# A minibinder on the N-terminal helix of a cyclic nucleotide-binding domain

The surface we are looking at is a helix near the N-terminus of a cyclic nucleotide-binding domain-containing protein from a Myxococcales bacterium. It offers a strip of valine, leucine and phenylalanine, bordered by charged side chains and neighboring strands. A 63-residue minibinder covers it with its first and third helices.

Here is the target: MLSTVEKVLFLKTVDLFSAIPGSDLTHIAGVTEEEDLLDGDQFIQQGETGDSLFLIVEGEVEIKVGGTAVATLGERQVVGEMSILDSETRSADCFAKGPTTLLKLRKGEFDDIMAEKPEIARGILKVLTGRLRKKNAEVSQD

And here is the starting binder: MLPSTEEVEEALFEVIDKFVAHEESLTLEDLDKIEKKILSKNYSPENRERIQRFFKFYRRLLR

A model of the two together, with the target as the first chain:
Amino acid sequence: MLSTVEKVLFLKTVDLFSAIPGSDLTHIAGVTEEEDLLDGDQFIQQGETGDSLFLIVEGEVEIKVGGTAVATLGERQVVGEMSILDSETRSADCFAKGPTTLLKLRKGEFDDIMAEKPEIARGILKVLTGRLRKKNAEVSQD
Amino acid sequence: MLPSTEEVEEALFEVIDKFVAHEESLTLEDLDKIEKKILSKNYSPENRERIQRFFKFYRRLLR
Repeated sequence: MLSTVEKVLFLKTVDLFSAIPGSDLTHIAGVTEEEDLLDGDQFIQQGETGDSLFLIVEGEVEIKVGGTAVATLGERQVVGEMSILDSETRSADCFAKGPTTLLKLRKGEFDDIMAEKPEIARGILKVLTGRLRKKNAEVSQD
Repeated sequence: MLPSTEEVEEALFEVIDKFVAHEESLTLEDLDKIEKKILSKNYSPENRERIQRFFKFYRRLLR
């Protein structure tokens, strides 16, 4: 069980929150919920309405589209943010790969953060552009 | 008089504010020195464990 101080420290290492001052991270930490998963636990189902995003504190997450594994995400990465940002349904199934600890942030709390801390837009851009660069690199290697 | 839980948490927040918020890179050696200095005082067993957990977690994030 992470303390508030440990959550704040972790949040500072996540690209999504990298532009948010440490003094504001205490509130964000307070509205996150810790979830502990076992290997194979599903926490995002393709096609469902997304109500939360997740931050990987420890462990790994496997992403599957139509049953096919397409990516593995690790510590300090964000999962499930796209359906929160664009209001579309979940685009993939997500499973814990090994024992995994997540911090859950509900859409309503995230929307409040965006309204109060516009600097989070730089963190959102950093996450999205990083993913786009990774995808471009994978296509180029073909 | 042993430091309260609140005083311990304030000290740990100061570590975060000083080094993370100012974008300074800390080495594992830097963390060892900071932890040793903080633990040079006497604490309740619970608060000593809280401090040790924080620095163990911080070291993990730096790897």

Every verdict on binding comes from a prediction about the interface, so structures and outcomes alike are computed, not measured. A script chooses the replacements, and each candidate is built on and compared with the best design so far, the incumbent.

## The hydrophobic strip and its surroundings

We begin with phenylalanine 57 to alanine, in the binder's third helix, where the ring nestles among the target's Leu2, Glu6, Phe10 and Val57. This candidate is expected to be a far weaker binder, and we set it aside. It cannot be placed reliably on the target, probably because a methyl group leaves most of the ring's space empty.

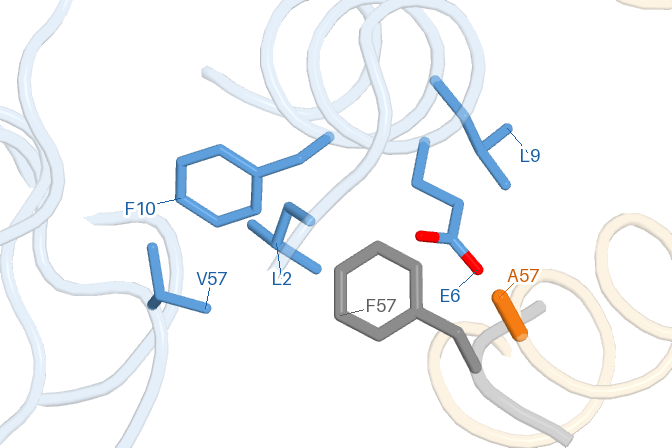
Phenylalanine 57 to alanine, with the old side chain gray, the new one orange, and target Leu2, Glu6, Leu9, Phe10 and Val57 blue. Throughout, dashed lines are the polar contacts of just the one model drawn; the text goes by what most predictions agree on, which may be fewer bonds.

Next comes phenylalanine 19 to tyrosine, at a first-helix position with no lasting target contact. The modelled interface improves, and this becomes the incumbent. Tyrosine makes no lasting contact either, so the contacts do not explain the gain.

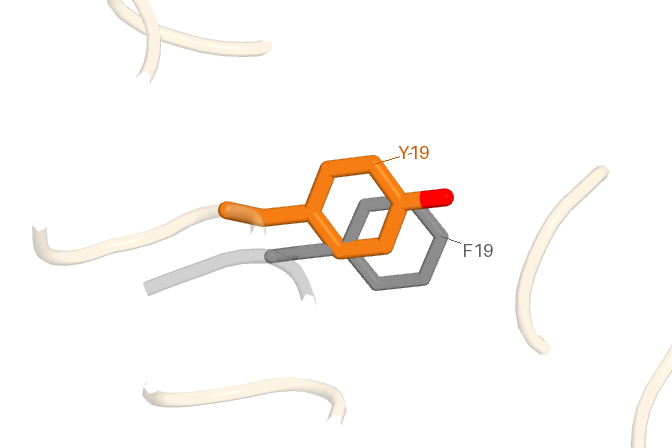
Phenylalanine 19 to tyrosine, with no target residue near enough to draw.

Now take phenylalanine 54 to leucine. This third-helix ring rests on the target's Val5 and Leu9. The modelled interface deteriorates sharply, and no dependable docking arrangement emerges. Leucine is hydrophobic too, which suggests that the ring's size or flat shape matters.

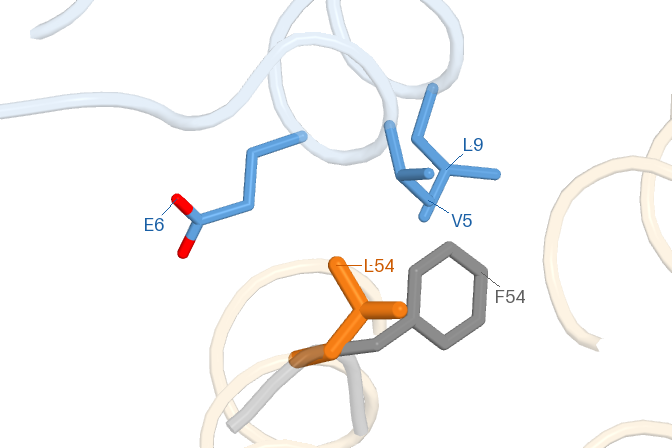
Phenylalanine 54 to leucine, beside target Val5, Glu6 and Leu9.

In the first helix, glutamate 9 to valine replaces a side chain that only grazes the target's Val5. We get what is expected to be a much weaker binder, with no trustworthy placement. Valine branches at its beta carbon, which is awkward in a helix and may be the trouble here.

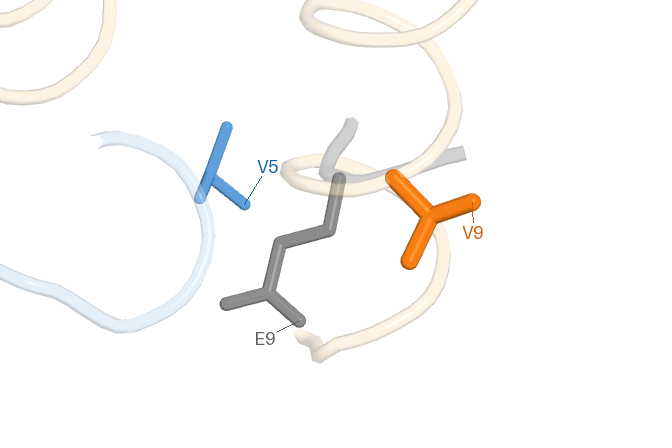
Glutamate 9 to valine, laid onto the earlier design's pose near target Val5.

## Along the binder's third helix

Arginine 50 to methionine removes a charge that has no consistent partner on the target. The candidate is expected to be a stronger binder and takes over as incumbent, keeping Tyr19. Methionine has no consistent partner either, but elsewhere the binder's Asp17 gains a salt bridge to target Lys12 and a contact with target Pro21, while the binder's Val20 reaches target Thr13. The effect looks indirect, perhaps a small adjustment in how the helices sit.

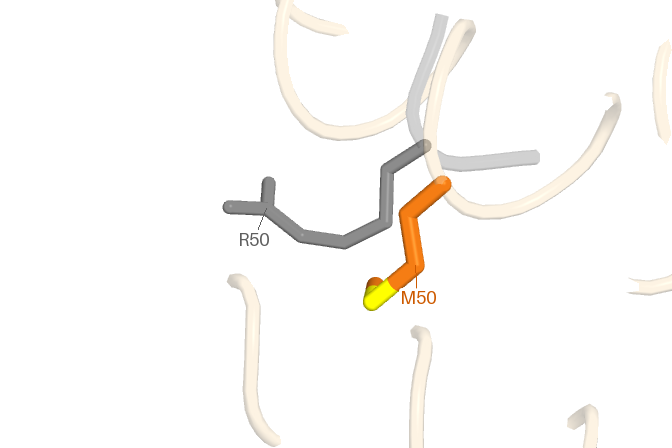
Arginine 50 to methionine, with no target residue within drawing range.

What about tyrosine 58 to phenylalanine, where the ring lies against the target's Leu9? The modelled interface is essentially unchanged, so tyrosine stays. Phenylalanine meets the same leucine, suggesting that the hydroxyl adds little.

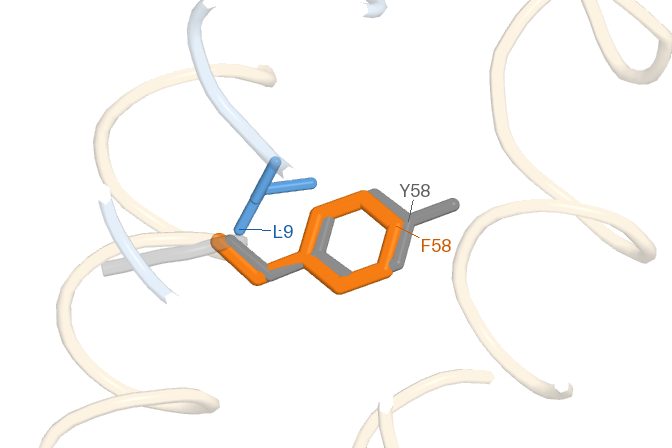
Tyrosine 58 to phenylalanine, next to target Leu9.

Arginine 60 to phenylalanine replaces a residue that forms a salt bridge with Glu58, on a target strand. The modelled interface improves, and Phe60 joins Tyr19 and Met50 in the incumbent. The ring leans on that same glutamate, while the binder's Asp17 loses touch with target Pro21. Exposed salt bridges often contribute little, so covering the glutamate's carbon atoms may be worth more.

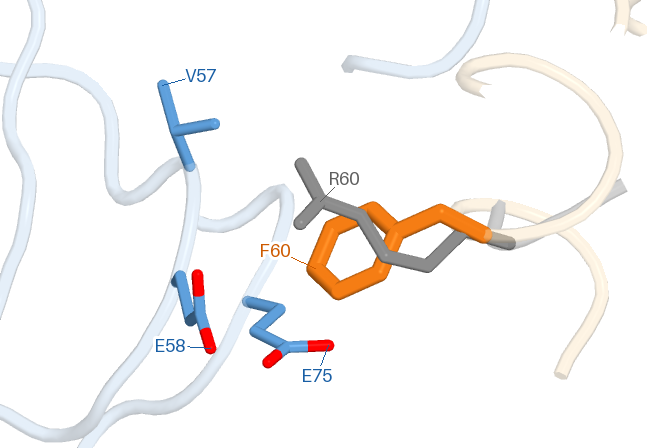
Arginine 60 to phenylalanine, with target Val57, Glu58 and Glu75.

Phenylalanine 54 to leucine now comes up on this newer incumbent, where the ring still covers target Val5 and Leu9. Once again, the candidate is expected to be a far weaker binder. The binder shifts: its Leu54 touches target Val5 and Glu6 but not Leu9, and its Ile16 leaves target Val8. Leucine apparently cannot span the patch as the ring does.

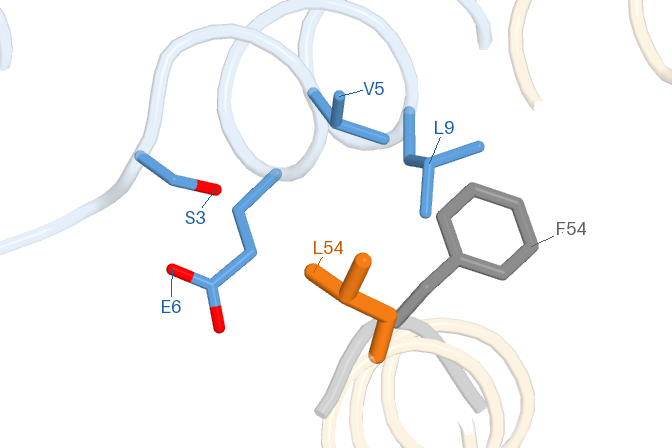
Phenylalanine 54 to leucine, among target Ser3, Val5, Glu6 and Leu9.

## Either side of the target's first helix

Glutamate 9 to isoleucine alters a residue that by now rests against the target's Val5. The modelled interface deteriorates. Isoleucine holds no steady contact, and the binder also loses the salt bridge from its Asp17 to target Lys12 and the contact from its Val20 to target Thr13. Like valine, isoleucine is beta-branched, so the same explanation may apply.

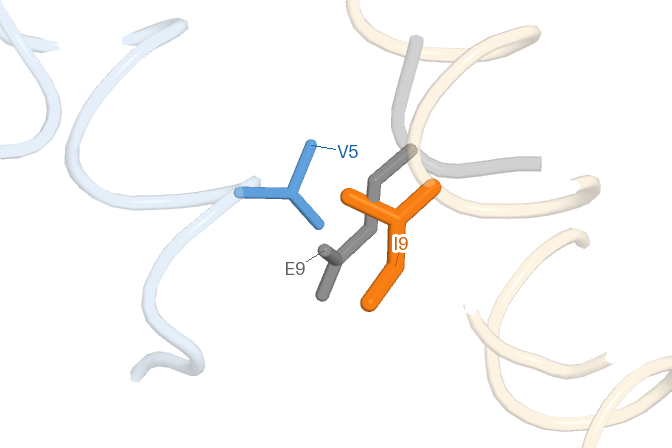
Glutamate 9 to isoleucine, near target Val5.

One turn along is phenylalanine 13 to leucine, where the ring touches target Val5, Val8 and Thr26. Predicted binding is about the same, and the incumbent stands. Leucine keeps only Val8, while the binder's Leu12 and Val20 part from target Val5 and Thr13, respectively. A smaller hydrophobic group seems sufficient here, even with those contacts gone.

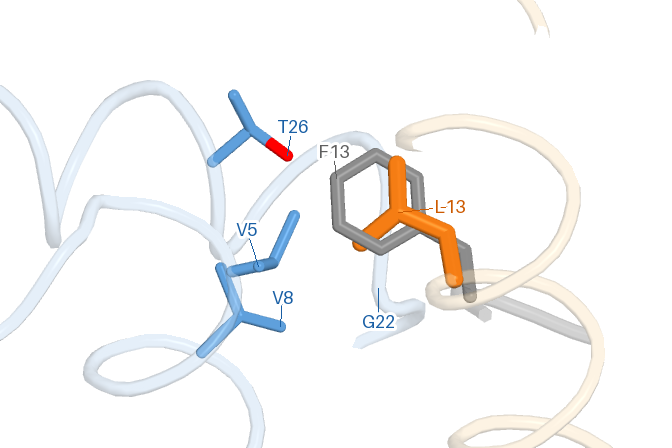
Phenylalanine 13 to leucine, with target Val5, Val8, Gly22 and Thr26.

Across on the third helix, phenylalanine 57 to asparagine puts an amide where the ring meets target Leu2, Glu6, Phe10 and Val57. The modelled interface deteriorates greatly. The binder moves, and its Asn57 now touches target Leu9 and hydrogen-bonds to target Arg76. Its Met50 picks up target Glu6, and its Phe60 target Thr13 and Arg76, but its Phe13 loses target Val8 and Thr26, and its Ile16 loses target Leu9. As with alanine, the likely cause is the missing nonpolar bulk, which the new contacts do not make up for.

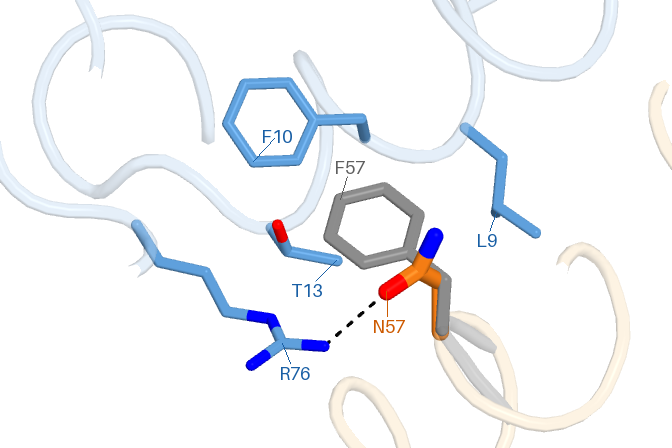
Phenylalanine 57 to asparagine, with the old binder laid onto the new pose beside target Leu9, Phe10, Thr13 and Arg76.

## Around the target's Val5 and Glu6

Leucine 12 to phenylalanine enlarges a first-helix side chain that sits against target Val5. This is expected to be a much weaker binder, and its position on the target is uncertain. The space may be too tight for a rigid ring.

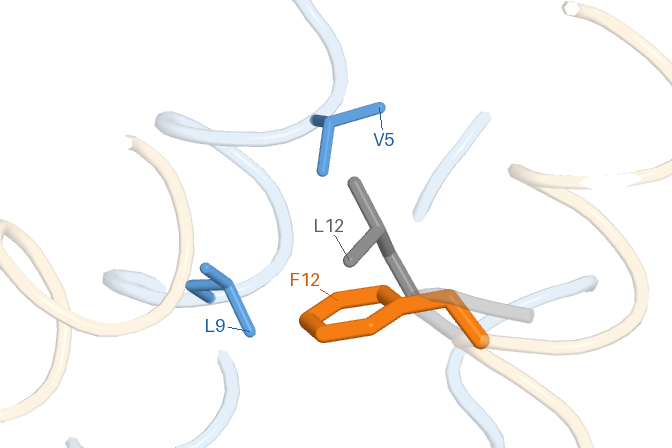
Leucine 12 to phenylalanine, beside target Val5 and Leu9.

With glutamate 9 to phenylalanine, we return to another neighbor of target Val5. The modelled interface holds level, and glutamate stays. The ring keeps the Val5 contact. So the charge seems dispensable and bulk acceptable, which supports beta-branching as the problem with valine and isoleucine.

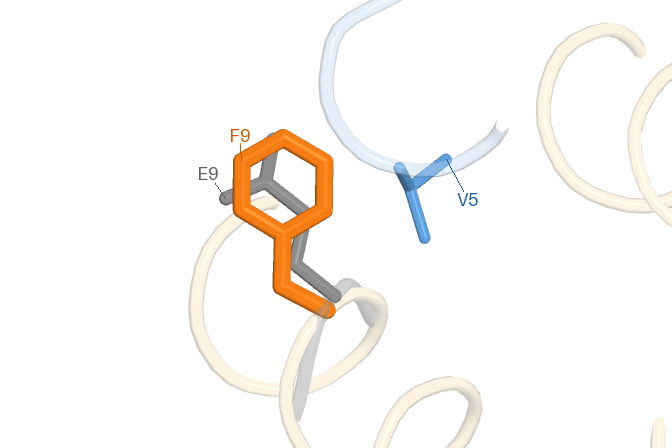
Glutamate 9 to phenylalanine, against target Val5.

Next door, glutamate 10 to glutamine neutralizes a residue with no regular target contact. The candidate is expected to bind about as well as the incumbent and is not carried forward. Glutamine also stays clear of the target, so this charge probably matters little.

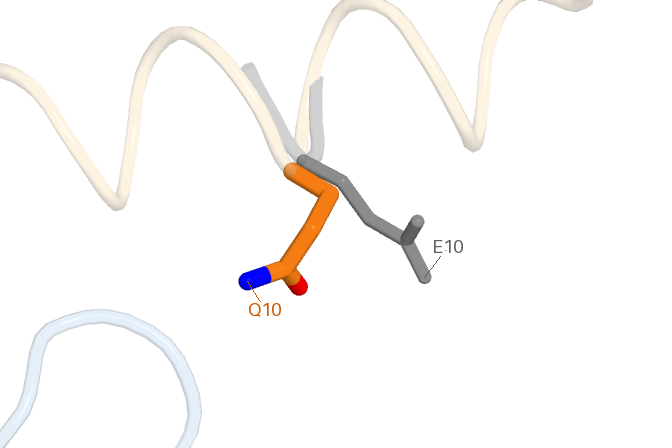
Glutamate 10 to glutamine, with no target residue close enough to show.

Phenylalanine 13 to lysine brings a charge to the spot bounded by target Val5, Val8 and Thr26. Here the modelled interface deteriorates severely, leaving no reliable bound arrangement. Since leucine is tolerated, the likely cost lies in putting a charge against a largely nonpolar surface.

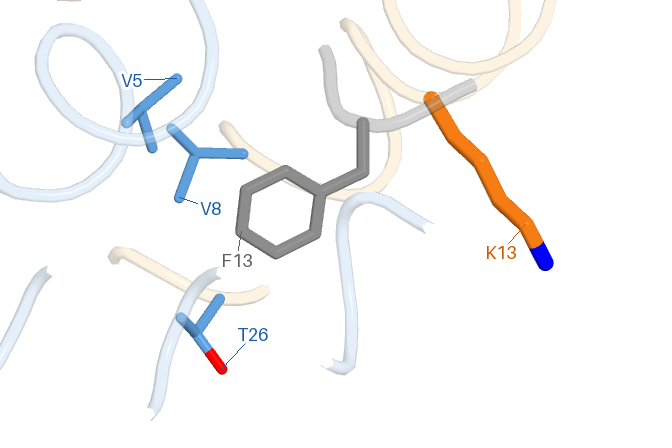
Phenylalanine 13 to lysine, laid onto the earlier design's pose with target Val5, Val8 and Thr26.

In the third helix, arginine 53 to tyrosine replaces a residue that hydrogen-bonds to the backbone of target Met1 and lies along target Glu6, forming a salt bridge with it. The result is expected to be a weaker binder. Tyrosine merely brushes Glu6, although the binder's Asp17 regains target Pro21. Losing arginine's polar interactions is the probable reason.

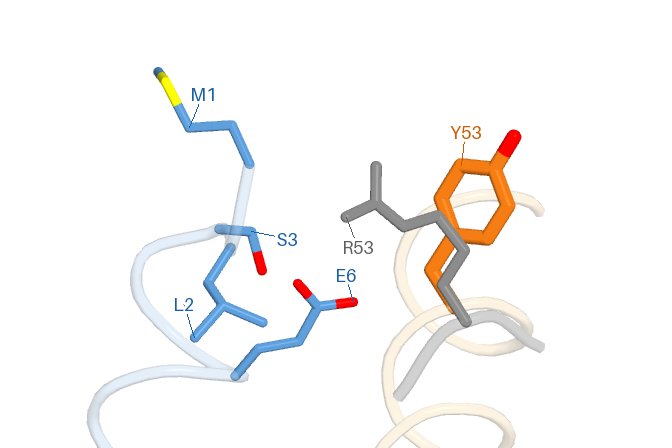
Arginine 53 to tyrosine, near target Met1, Leu2, Ser3 and Glu6.

## The interface as a whole

The best design carries phenylalanine 19 to tyrosine, arginine 50 to methionine and arginine 60 to phenylalanine. Its interface is predicted with confidence, and it is expected to be a far stronger binder than the start.

Its sequence is: MLPSTEEVEEALFEVIDKYVAHEESLTLEDLDKIEKKILSKNYSPENREMIQRFFKFYRFLLR

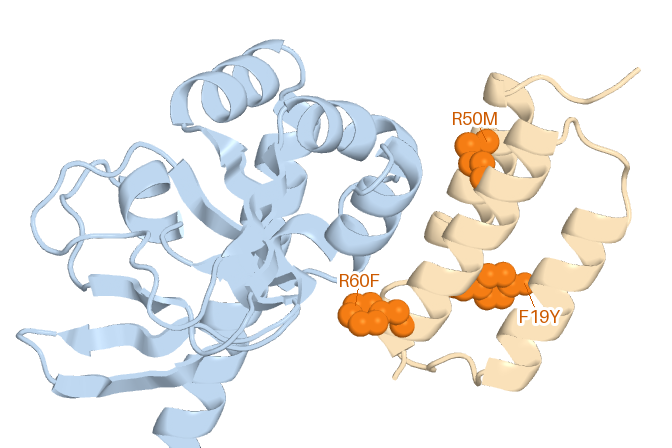
The final complex, with the target pale blue, the binder pale orange, and side chains that differ from the start as orange spheres.

So what does this target want? The predictions favor a closely fitted hydrophobic cover for its first helix: phenylalanine at binder positions 54 and 57, leucine at 12, phenylalanine or leucine at 13, and tyrosine or phenylalanine at 58. The binder's Ile16 and Leu61 complete that cover, though neither is tested.

At the rim, they favor the binder's Arg53 beside target Glu6 and its Phe60 over target Glu58. The final model also pairs the binder's Asp17 and Arg63 with target Lys12 and Glu75, respectively. Tyrosine at binder position 19 and methionine at 50 are favored without steadily touching the target.

What the predictions discourage in the binder is shrinking position 54 or 57, a ring at 12, lysine at 13, tyrosine at 53, and a beta-branched residue at 9.